Engineer: The starting design is a nanobody against an ADF-H domain-containing protein from Nematostella vectensis, with both chains numbered sequentially.

Target: MAGLNIKSDVTDGWNEIKMVASGLRYTIFKMDEKKENVVMEKKKMITECCHDDVLDDLPTDEPRYVALNLDYKNEEGAERSKLVLIFWCPDNCGIKNKMVSAATFKEVMKKCPGGAKCLEIQDRFDLSFEALKEKLKNVK

Starting nanobody: QVQLVESGGGLVQAGGSLRLSCAASGSLSSKSLMGWYRQAPGKQRELVAAIDTGQSAEYADSVKGRFTLSRDNAKNTVYLQMNSLKPEDTAVYYCNVDDKQMYWGQGTQVTVSS

Folding the sequences together gives this model.
């Protein structure tokens, strides 16, 4: 195992946001200070925020893992909700953090199963609602 | 699809030097990272050093000043020069490439005798 250990609050948080009734917009997980574990950092309800508020919760120079519900209309006008698992790894992260967090994302994906679309994102512009919606149109 | 070929491991006395090489097959992007991890028996695998295409390298604290990582972008090859080796550097060293996904070498043994 090349990545960090995934703590139970991460898997609990993932199982929670998977449930439609949870009312969660996003949940954020991080590497802890000792670089030993991934832990839950925070969660936000749909009633507490809009989509782009996630940009305020992500550091500009540290990696994070984000489970996020994207609510949109498809090309036919039908309402859709898609759970996305995001590896936030901005370009100005330190090289060690980039490498360790990328190895760790493999472990996060294993512990957070269920068919979510997984995206790696390096730029805050790519986290906007419209940018994510566009990325999902190109993923089958 | 990217295959990594490691070389340069072996047995050396404390205070000695070794140079590890890792060549990647195929094309790597300009955002790719190359580096080395190591794993001693009974220990967790740890990052030793990593380098980007711009030759910016970072090191674990335990090897700073003793190890130097360099990268030849034309050959997609990374070199780890290990100087002033100590018995605690004894481990299997794994080449690692991060380019849209993670690729790992099979590992090469480095043994430092006292």
């Amino acid at each position: 195992m090349a990545g960090l250990n995934i703590k139970s609050d991460v898997t609990d948080g993932w199982n929670e946001i998977k449930m439609v009734a949870s009312g969660l917009r996003y949940t954020i997980f991080k590497m802890d200070e000792k670089k030993e574990n991934v832990v839950m950092e925070k969660k936000k309800m749909i009633t507490e925020c809009c989509h782009d508020d996630v940009l305020d919760d992500l550091p500009t120079d540290e990696p994070r893992y984000v489970a996020l519900n994207l609510d949109y209309k498809n090309e036919e006008g039908a309402e859709r909700s898609k759970l996305v698992l995001i590896f936030w790894c901005p370009d100005n992260c330190g090289i060690k953090n980039k490498m360790v967090s990328a190895a760790t994302f493999k472990e996060v994906m294993k512990k957070c199963p269920g068919g979510a679309k997984c995206l790696e994102i390096q730029d805050r512009f790519d986290l906007s609602f419209e940018a994510l919606k566009e990325k999902l149109k190109n993923v089958k | 699809q990217v295959q990594l070929v490691e070389s340069g491991g072996g047995l050396v006395q404390a205070g000695g030097s070794l140079r590890l090489s890792c060549a990647a097959s195929g094309s790597l992007s300009s955002k790719s990272l190359m580096g080395w991890y190591r794993q001693a028996p009974g220990k967790q695998r740890e990052l030793v050093a990593a380098i980007d295409t711009g030759q910016s390298a970072e090191y674990a604290d335990s090897v700073k000043g003793r190890f130097t990582l360099s990268r030849d972008n034309a050959k997609n090859t990374v070199y780890l020069q290990m100087n002033s080796l100590k018995p605690e550097d004894t481990a299997v060293y794994y080449c690692n490439v991060d380019d849209k996904q993670m690729y790992w070498g099979q590992g090469t043994q480095v043994t430092v005798s006292s």

How does it sit?

Analyst: The structures and outcomes here are all computed, with no lab measurement behind them. The nanobody lies along a target helix. Binder Leu33, Leu47, Asp52, Asn96 and Met102 cover the target's stretch from Ile95 to Ala103, while binder Glu58 and Tyr59 hydrogen-bond near its start. Binder Lys31 forms a salt bridge with target Asp91, and binder Arg45 and Trp104 rest against target Ala2.

Engineer: Take M34D with G35L, where both binder residues graze target Met99. What do you predict for complex formation?

Analyst: It is predicted to be strongly disfavoured, with no reliable pose. Aspartate may destabilise the nanobody's core, or leucine may crowd the interface.

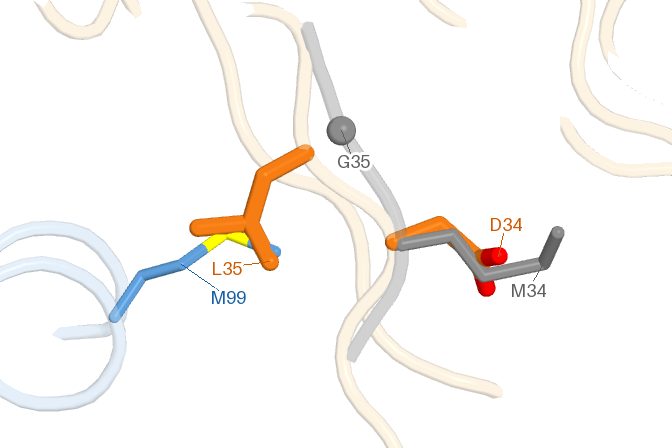
G35L and M34D near target Met99, overlaid on the earlier pose, with old side chains gray, new ones orange and target residues blue. Dashes in these pictures mark polar contacts in a single prediction; a bond that most other predictions lack is treated as absent in the text.

Engineer: Consider L33V with D98I. Binder Leu33 lies against target Ile95, Lys98 and Met99, and binder Asp98 brushes target Lys98, Met99 and Ala102. Stronger or weaker?

Analyst: Much weaker, by prediction, and no dependable pose emerges. Valine may fall short of the helix, though the isoleucine could also be responsible.

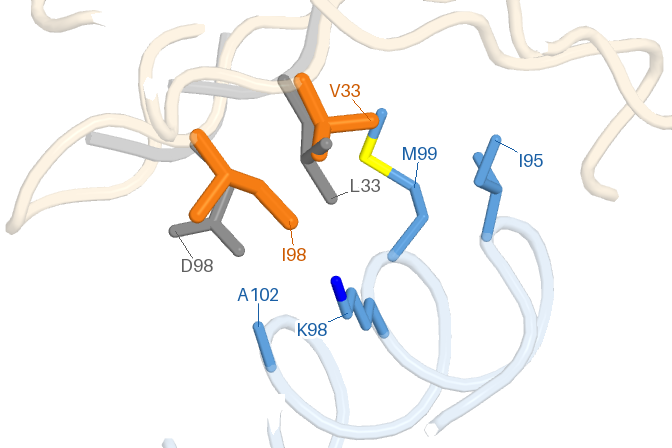
L33V and D98I with target Ile95, Lys98, Met99 and Ala102.

Engineer: In K31Y with A57R, binder Lys31 pairs with target Asp91, and binder Ala57 skims target Ile95. Is the complex favoured or disfavoured?

Analyst: Heavily disfavoured in the model, which cannot place this mutant confidently. Tyrosine lacks the charge for the salt bridge, a plausible cause.

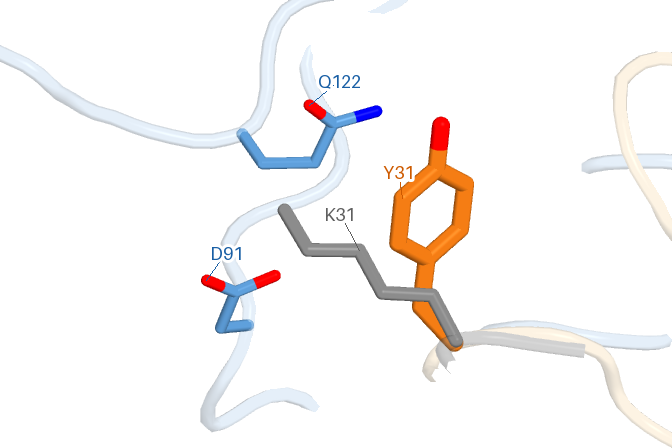
K31Y overlaid on the earlier pose, with target Asp91 and Gln122.

Engineer: What would you expect from K31F, at that same salt bridge, with D52N, where binder Asp52 meets target Ile95?

Analyst: Expect far weaker binding, again with an uncertain pose. Losing the lysine is the common thread, although neither mutant isolates it.

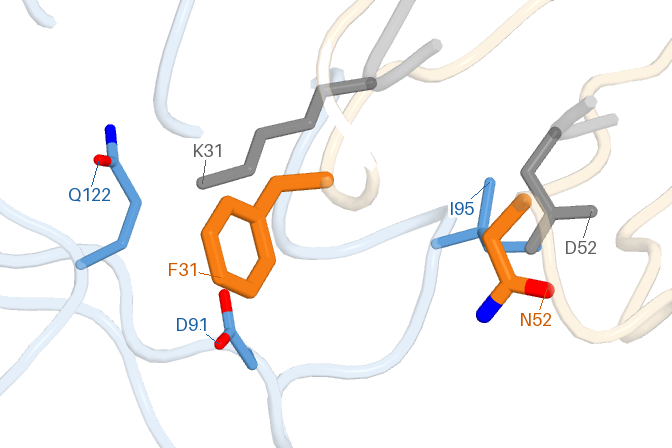
K31F and D52N with target Asp91, Ile95 and Gln122.

Engineer: Would Y59Q with D98N disrupt binding? Binder Tyr59 hydrogen-bonds through its backbone to target Lys96, and binder Asp98 lightly touches the helix.

Analyst: No, predicted binding looks undisturbed. A backbone bond needs no particular side chain, and glutamine keeps it, while asparagine makes the same faint contacts as aspartate. The starting design remains the running best.

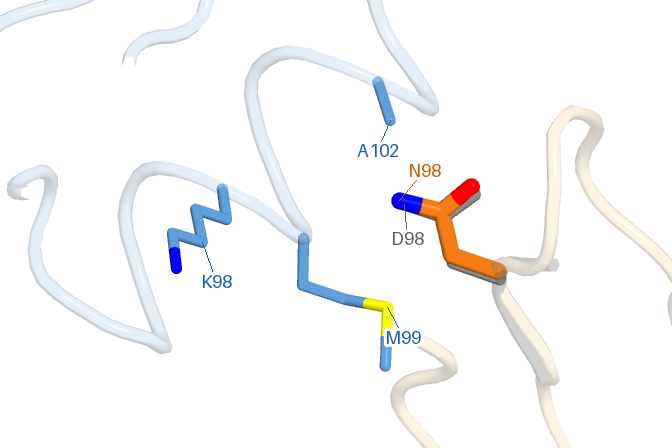
D98N with target Lys98, Met99 and Ala102.

Engineer: Predict the effect of L33F with Y59F, changing the binder's leucine against the helix and its tyrosine beside target Lys96.

Analyst: Complex formation is predicted to be sharply disfavoured, without a trustworthy pose. Since position 59 accepts glutamine, the bulky ring at 33 is the likelier cause.

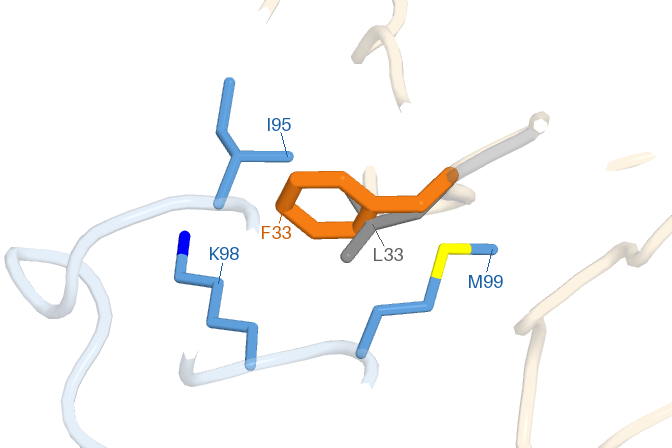
L33F overlaid on the earlier pose, with target Ile95, Lys98 and Met99.

Engineer: Now pair L33F with Q101G. Binder Gln101 has no lasting target contact. Stronger or weaker?

Analyst: Far weaker in the prediction, with no settled pose. The shared phenylalanine suggests a poor fit in leucine's place.

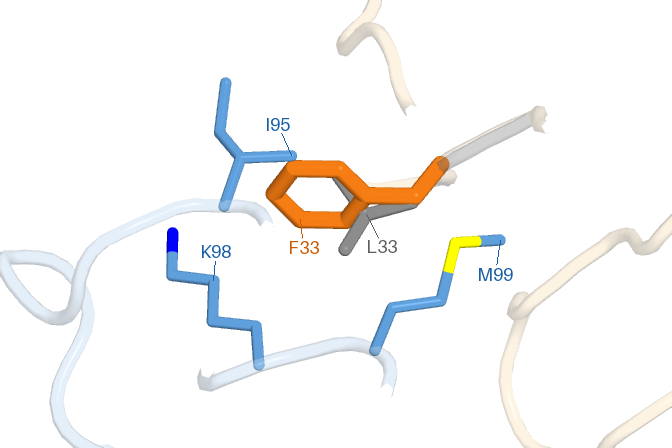
L33F overlaid on the earlier pose, beside target Ile95, Lys98 and Met99.

Engineer: Does G54K with Q101G favour or disfavour the complex? Neither binder residue touches the target consistently.

Analyst: The model favours it, and this mutant becomes the running best. Neither new residue makes steady contact, so contacts don't explain the gain. It does point further toward L33F as the previous mutant's problem.

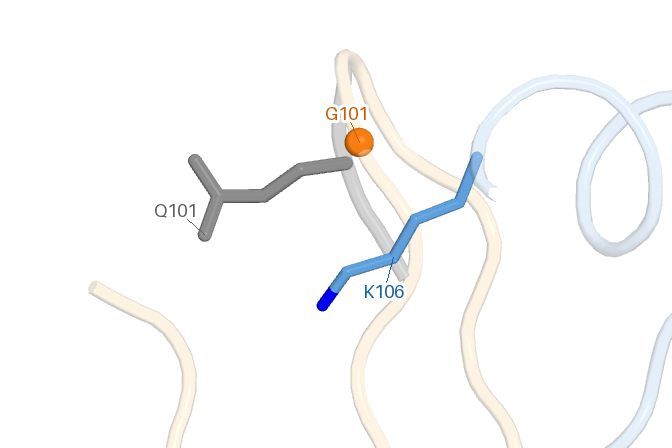
Q101G with target Lys106.

Engineer: On that running best, what would you expect from S56D with D98L? Binder Ser56 grazes target Ile95, and binder Asp98 only skims the helix.

Analyst: Expect stronger binding; both swaps join the running best. Binder Leu98 packs against target Met99 and Ala102, though binder Leu33 loses contact with Met99. Binder Asp56 still only grazes target Ile95. Covering a nonpolar patch with leucine plausibly helps, but the swaps aren't separated.

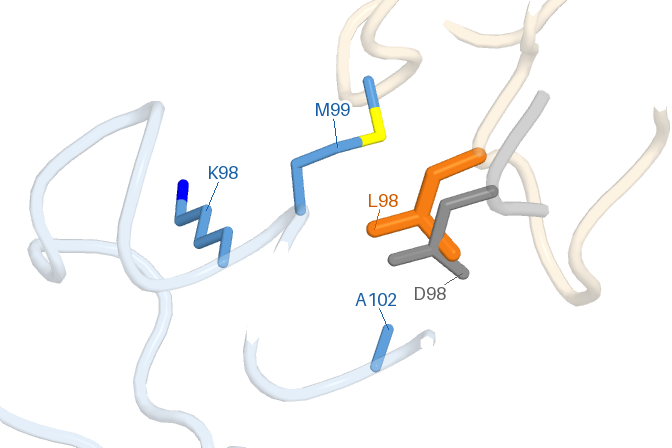
D98L with target Lys98, Met99 and Ala102.

Engineer: Would S29T with M102L disrupt binding? Binder Ser29 has no steady contact, while binder Met102 now spans target Met99, Ala102 and Ala103.

Analyst: No, computed binding is about unchanged, so the running best stands. Binder Thr29 stays out of contact, and binder Leu102 keeps only target Ala103, which may be enough.

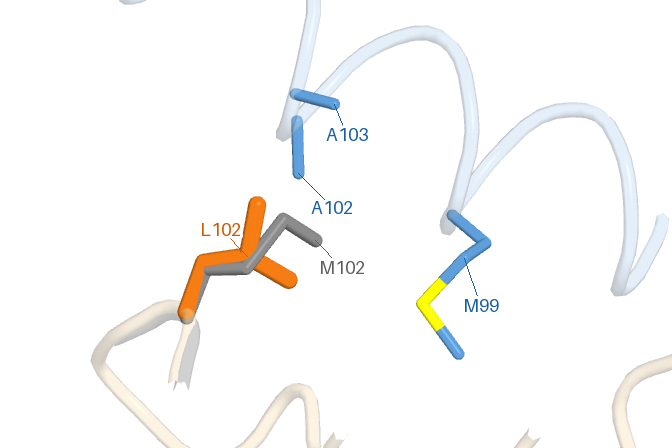
M102L with target Met99, Ala102 and Ala103.

Engineer: What is the prediction for M102L with S30Y instead? Binder Ser30 also lacks a steady contact.

Analyst: Complex formation is predicted to be essentially unaffected, and neither swap is kept. Binder Tyr30 finds no lasting partner, and leucine again reaches only target Ala103, so methionine's extra reach seems dispensable.

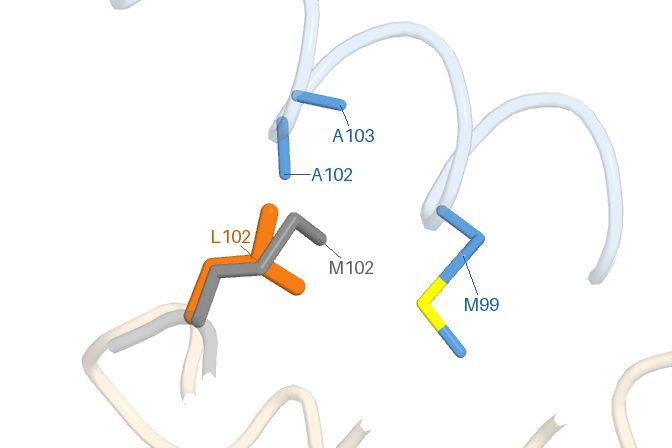
M102L beside target Met99, Ala102 and Ala103.

Engineer: Take K31H with L98Q. Binder Lys31 bridges to target Asp91, and binder Leu98 covers target Met99 and Ala102. Stronger or weaker?

Analyst: Much weaker, as modelled. Histidine makes a hydrogen bond in place of the salt bridge, glutamine keeps Ala102 but loses Met99, and surrounding contacts shift. Reduced charge pairing and reduced nonpolar cover could both contribute.

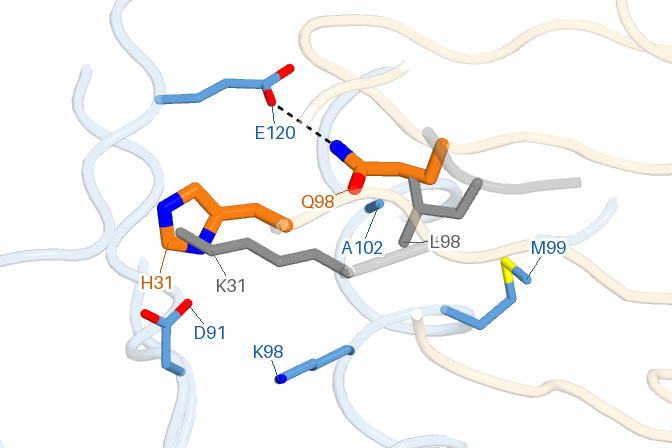
L98Q and K31H with target Asp91, Lys98, Met99, Ala102 and Glu120.

Engineer: Is the complex favoured or disfavoured by D56N with L98D? Binder Asp56 brushes target Ile95, and binder Leu98 sits on that nonpolar patch.

Analyst: Disfavoured, the model says. Binder Asn56 keeps the faint contact, but aspartate at 98 only skims the helix. Binder Leu33 and Ala50 pick up target Met99, evidently without compensating. That supports leucine's value, though 56 changes too.

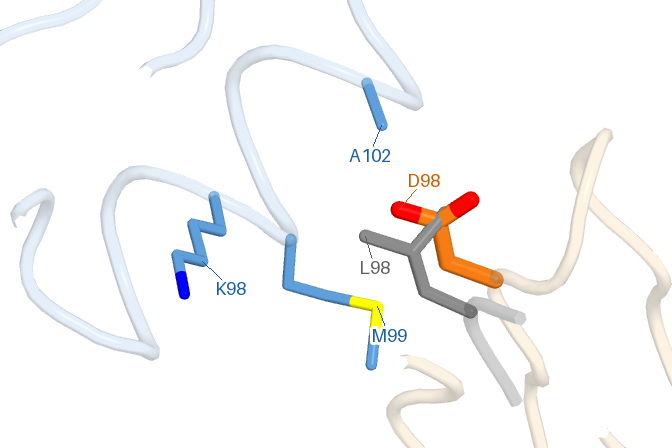
L98D with target Lys98, Met99 and Ala102.

Engineer: What would you expect from L33F with L98K? Binder Leu33 now touches target Ile95 and Lys98, and binder Leu98 target Met99 and Ala102.

Analyst: Expect far weaker binding. Phenylalanine adds target Met99, and lysine forms a salt bridge with target Glu120, yet binder positions 98 and 102 both lose Met99. The ring may unsettle the fit, and the new bridge may not repay the lost packing.

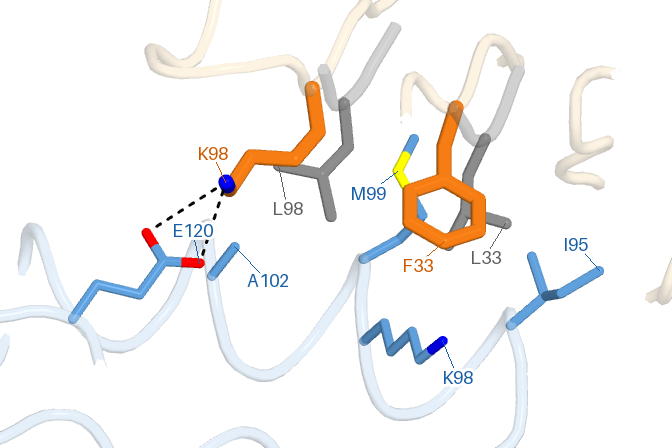
L33F and L98K with target Ile95, Lys98, Met99, Ala102 and Glu120.

Engineer: Would L33I with G35K disrupt binding? Binder Leu33 rests on target Ile95 and Lys98, and binder Gly35 grazes target Met99.

Analyst: Yes, predicted binding is badly disrupted, leaving no credible pose. Isoleucine branches closer to the backbone and may fit poorly, while lysine brings bulk and charge to what looks like a tight, nonpolar spot.

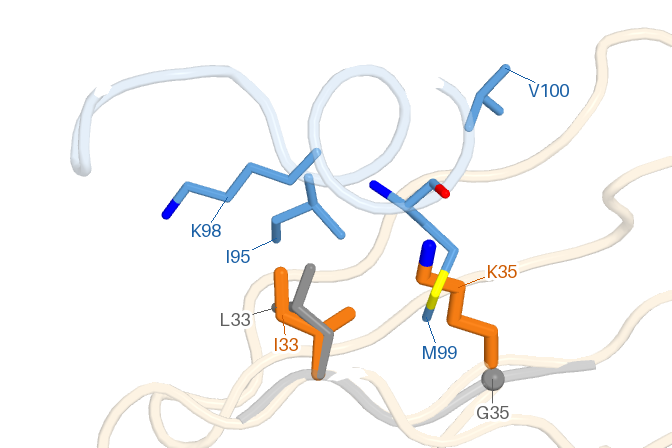
L33I and G35K overlaid on the earlier pose, with target Ile95, Lys98, Met99 and Val100.

Engineer: Predict the outcome of G35A with E58S. Binder Gly35 is just within reach of target Met99, and binder Glu58 packs against target Ile95 and Lys96, hydrogen-bonding to their backbone.

Analyst: Complex formation is predicted to be disfavoured. Alanine packs against Met99, but serine keeps only a contact with Ile95 and loses the hydrogen bonds. Glutamate probably suits the exposed backbone amides at the helix's start. The alanine may contribute too, since binder Leu47 loses target Val100 and binder Asn96 loses target Met99.

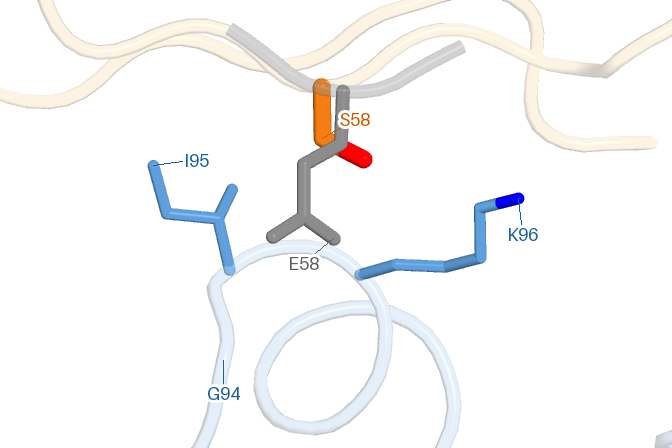
E58S with target Gly94, Ile95 and Lys96.

Engineer: Which design comes out best overall?

Analyst: The one carrying G54K, S56D, D98L and Q101G. Its predicted binding is far better than the starting design's, with moderate confidence in the interface.

Final nanobody: QVQLVESGGGLVQAGGSLRLSCAASGSLSSKSLMGWYRQAPGKQRELVAAIDTKQDAEYADSVKGRFTLSRDNAKNTVYLQMNSLKPEDTAVYYCNVLDKGMYWGQGTQVTVSS

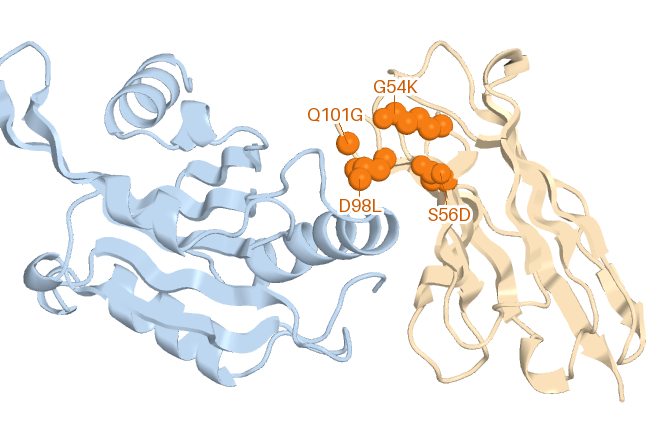
The whole final complex, with the target pale blue, the binder pale orange and side chains that differ from the start as orange spheres.

Engineer: What does this target want from a binder?

Analyst: The predictions favour nonpolar cover for the target's Ile95, Met99, Val100, Ala102 and Ala103, supplied here by binder Leu33, Tyr37, Leu47, Leu98 and Met102. Leucine serves about as well at 102. Around that patch, they favour binder Lys31 for target Asp91 and binder Glu58 for the backbone at the helix's start. Binder position 59 bonds through its backbone and tolerates glutamine. Binder Lys54 and Gly101 accompany a gain that contacts leave unexplained.

They argue against replacing binder Leu33, even with similar side chains, removing the charge at 31, putting bulk at 35, shortening 58, or making 98 polar or charged. Because every mutant pairs two swaps, each of these preferences is an inference.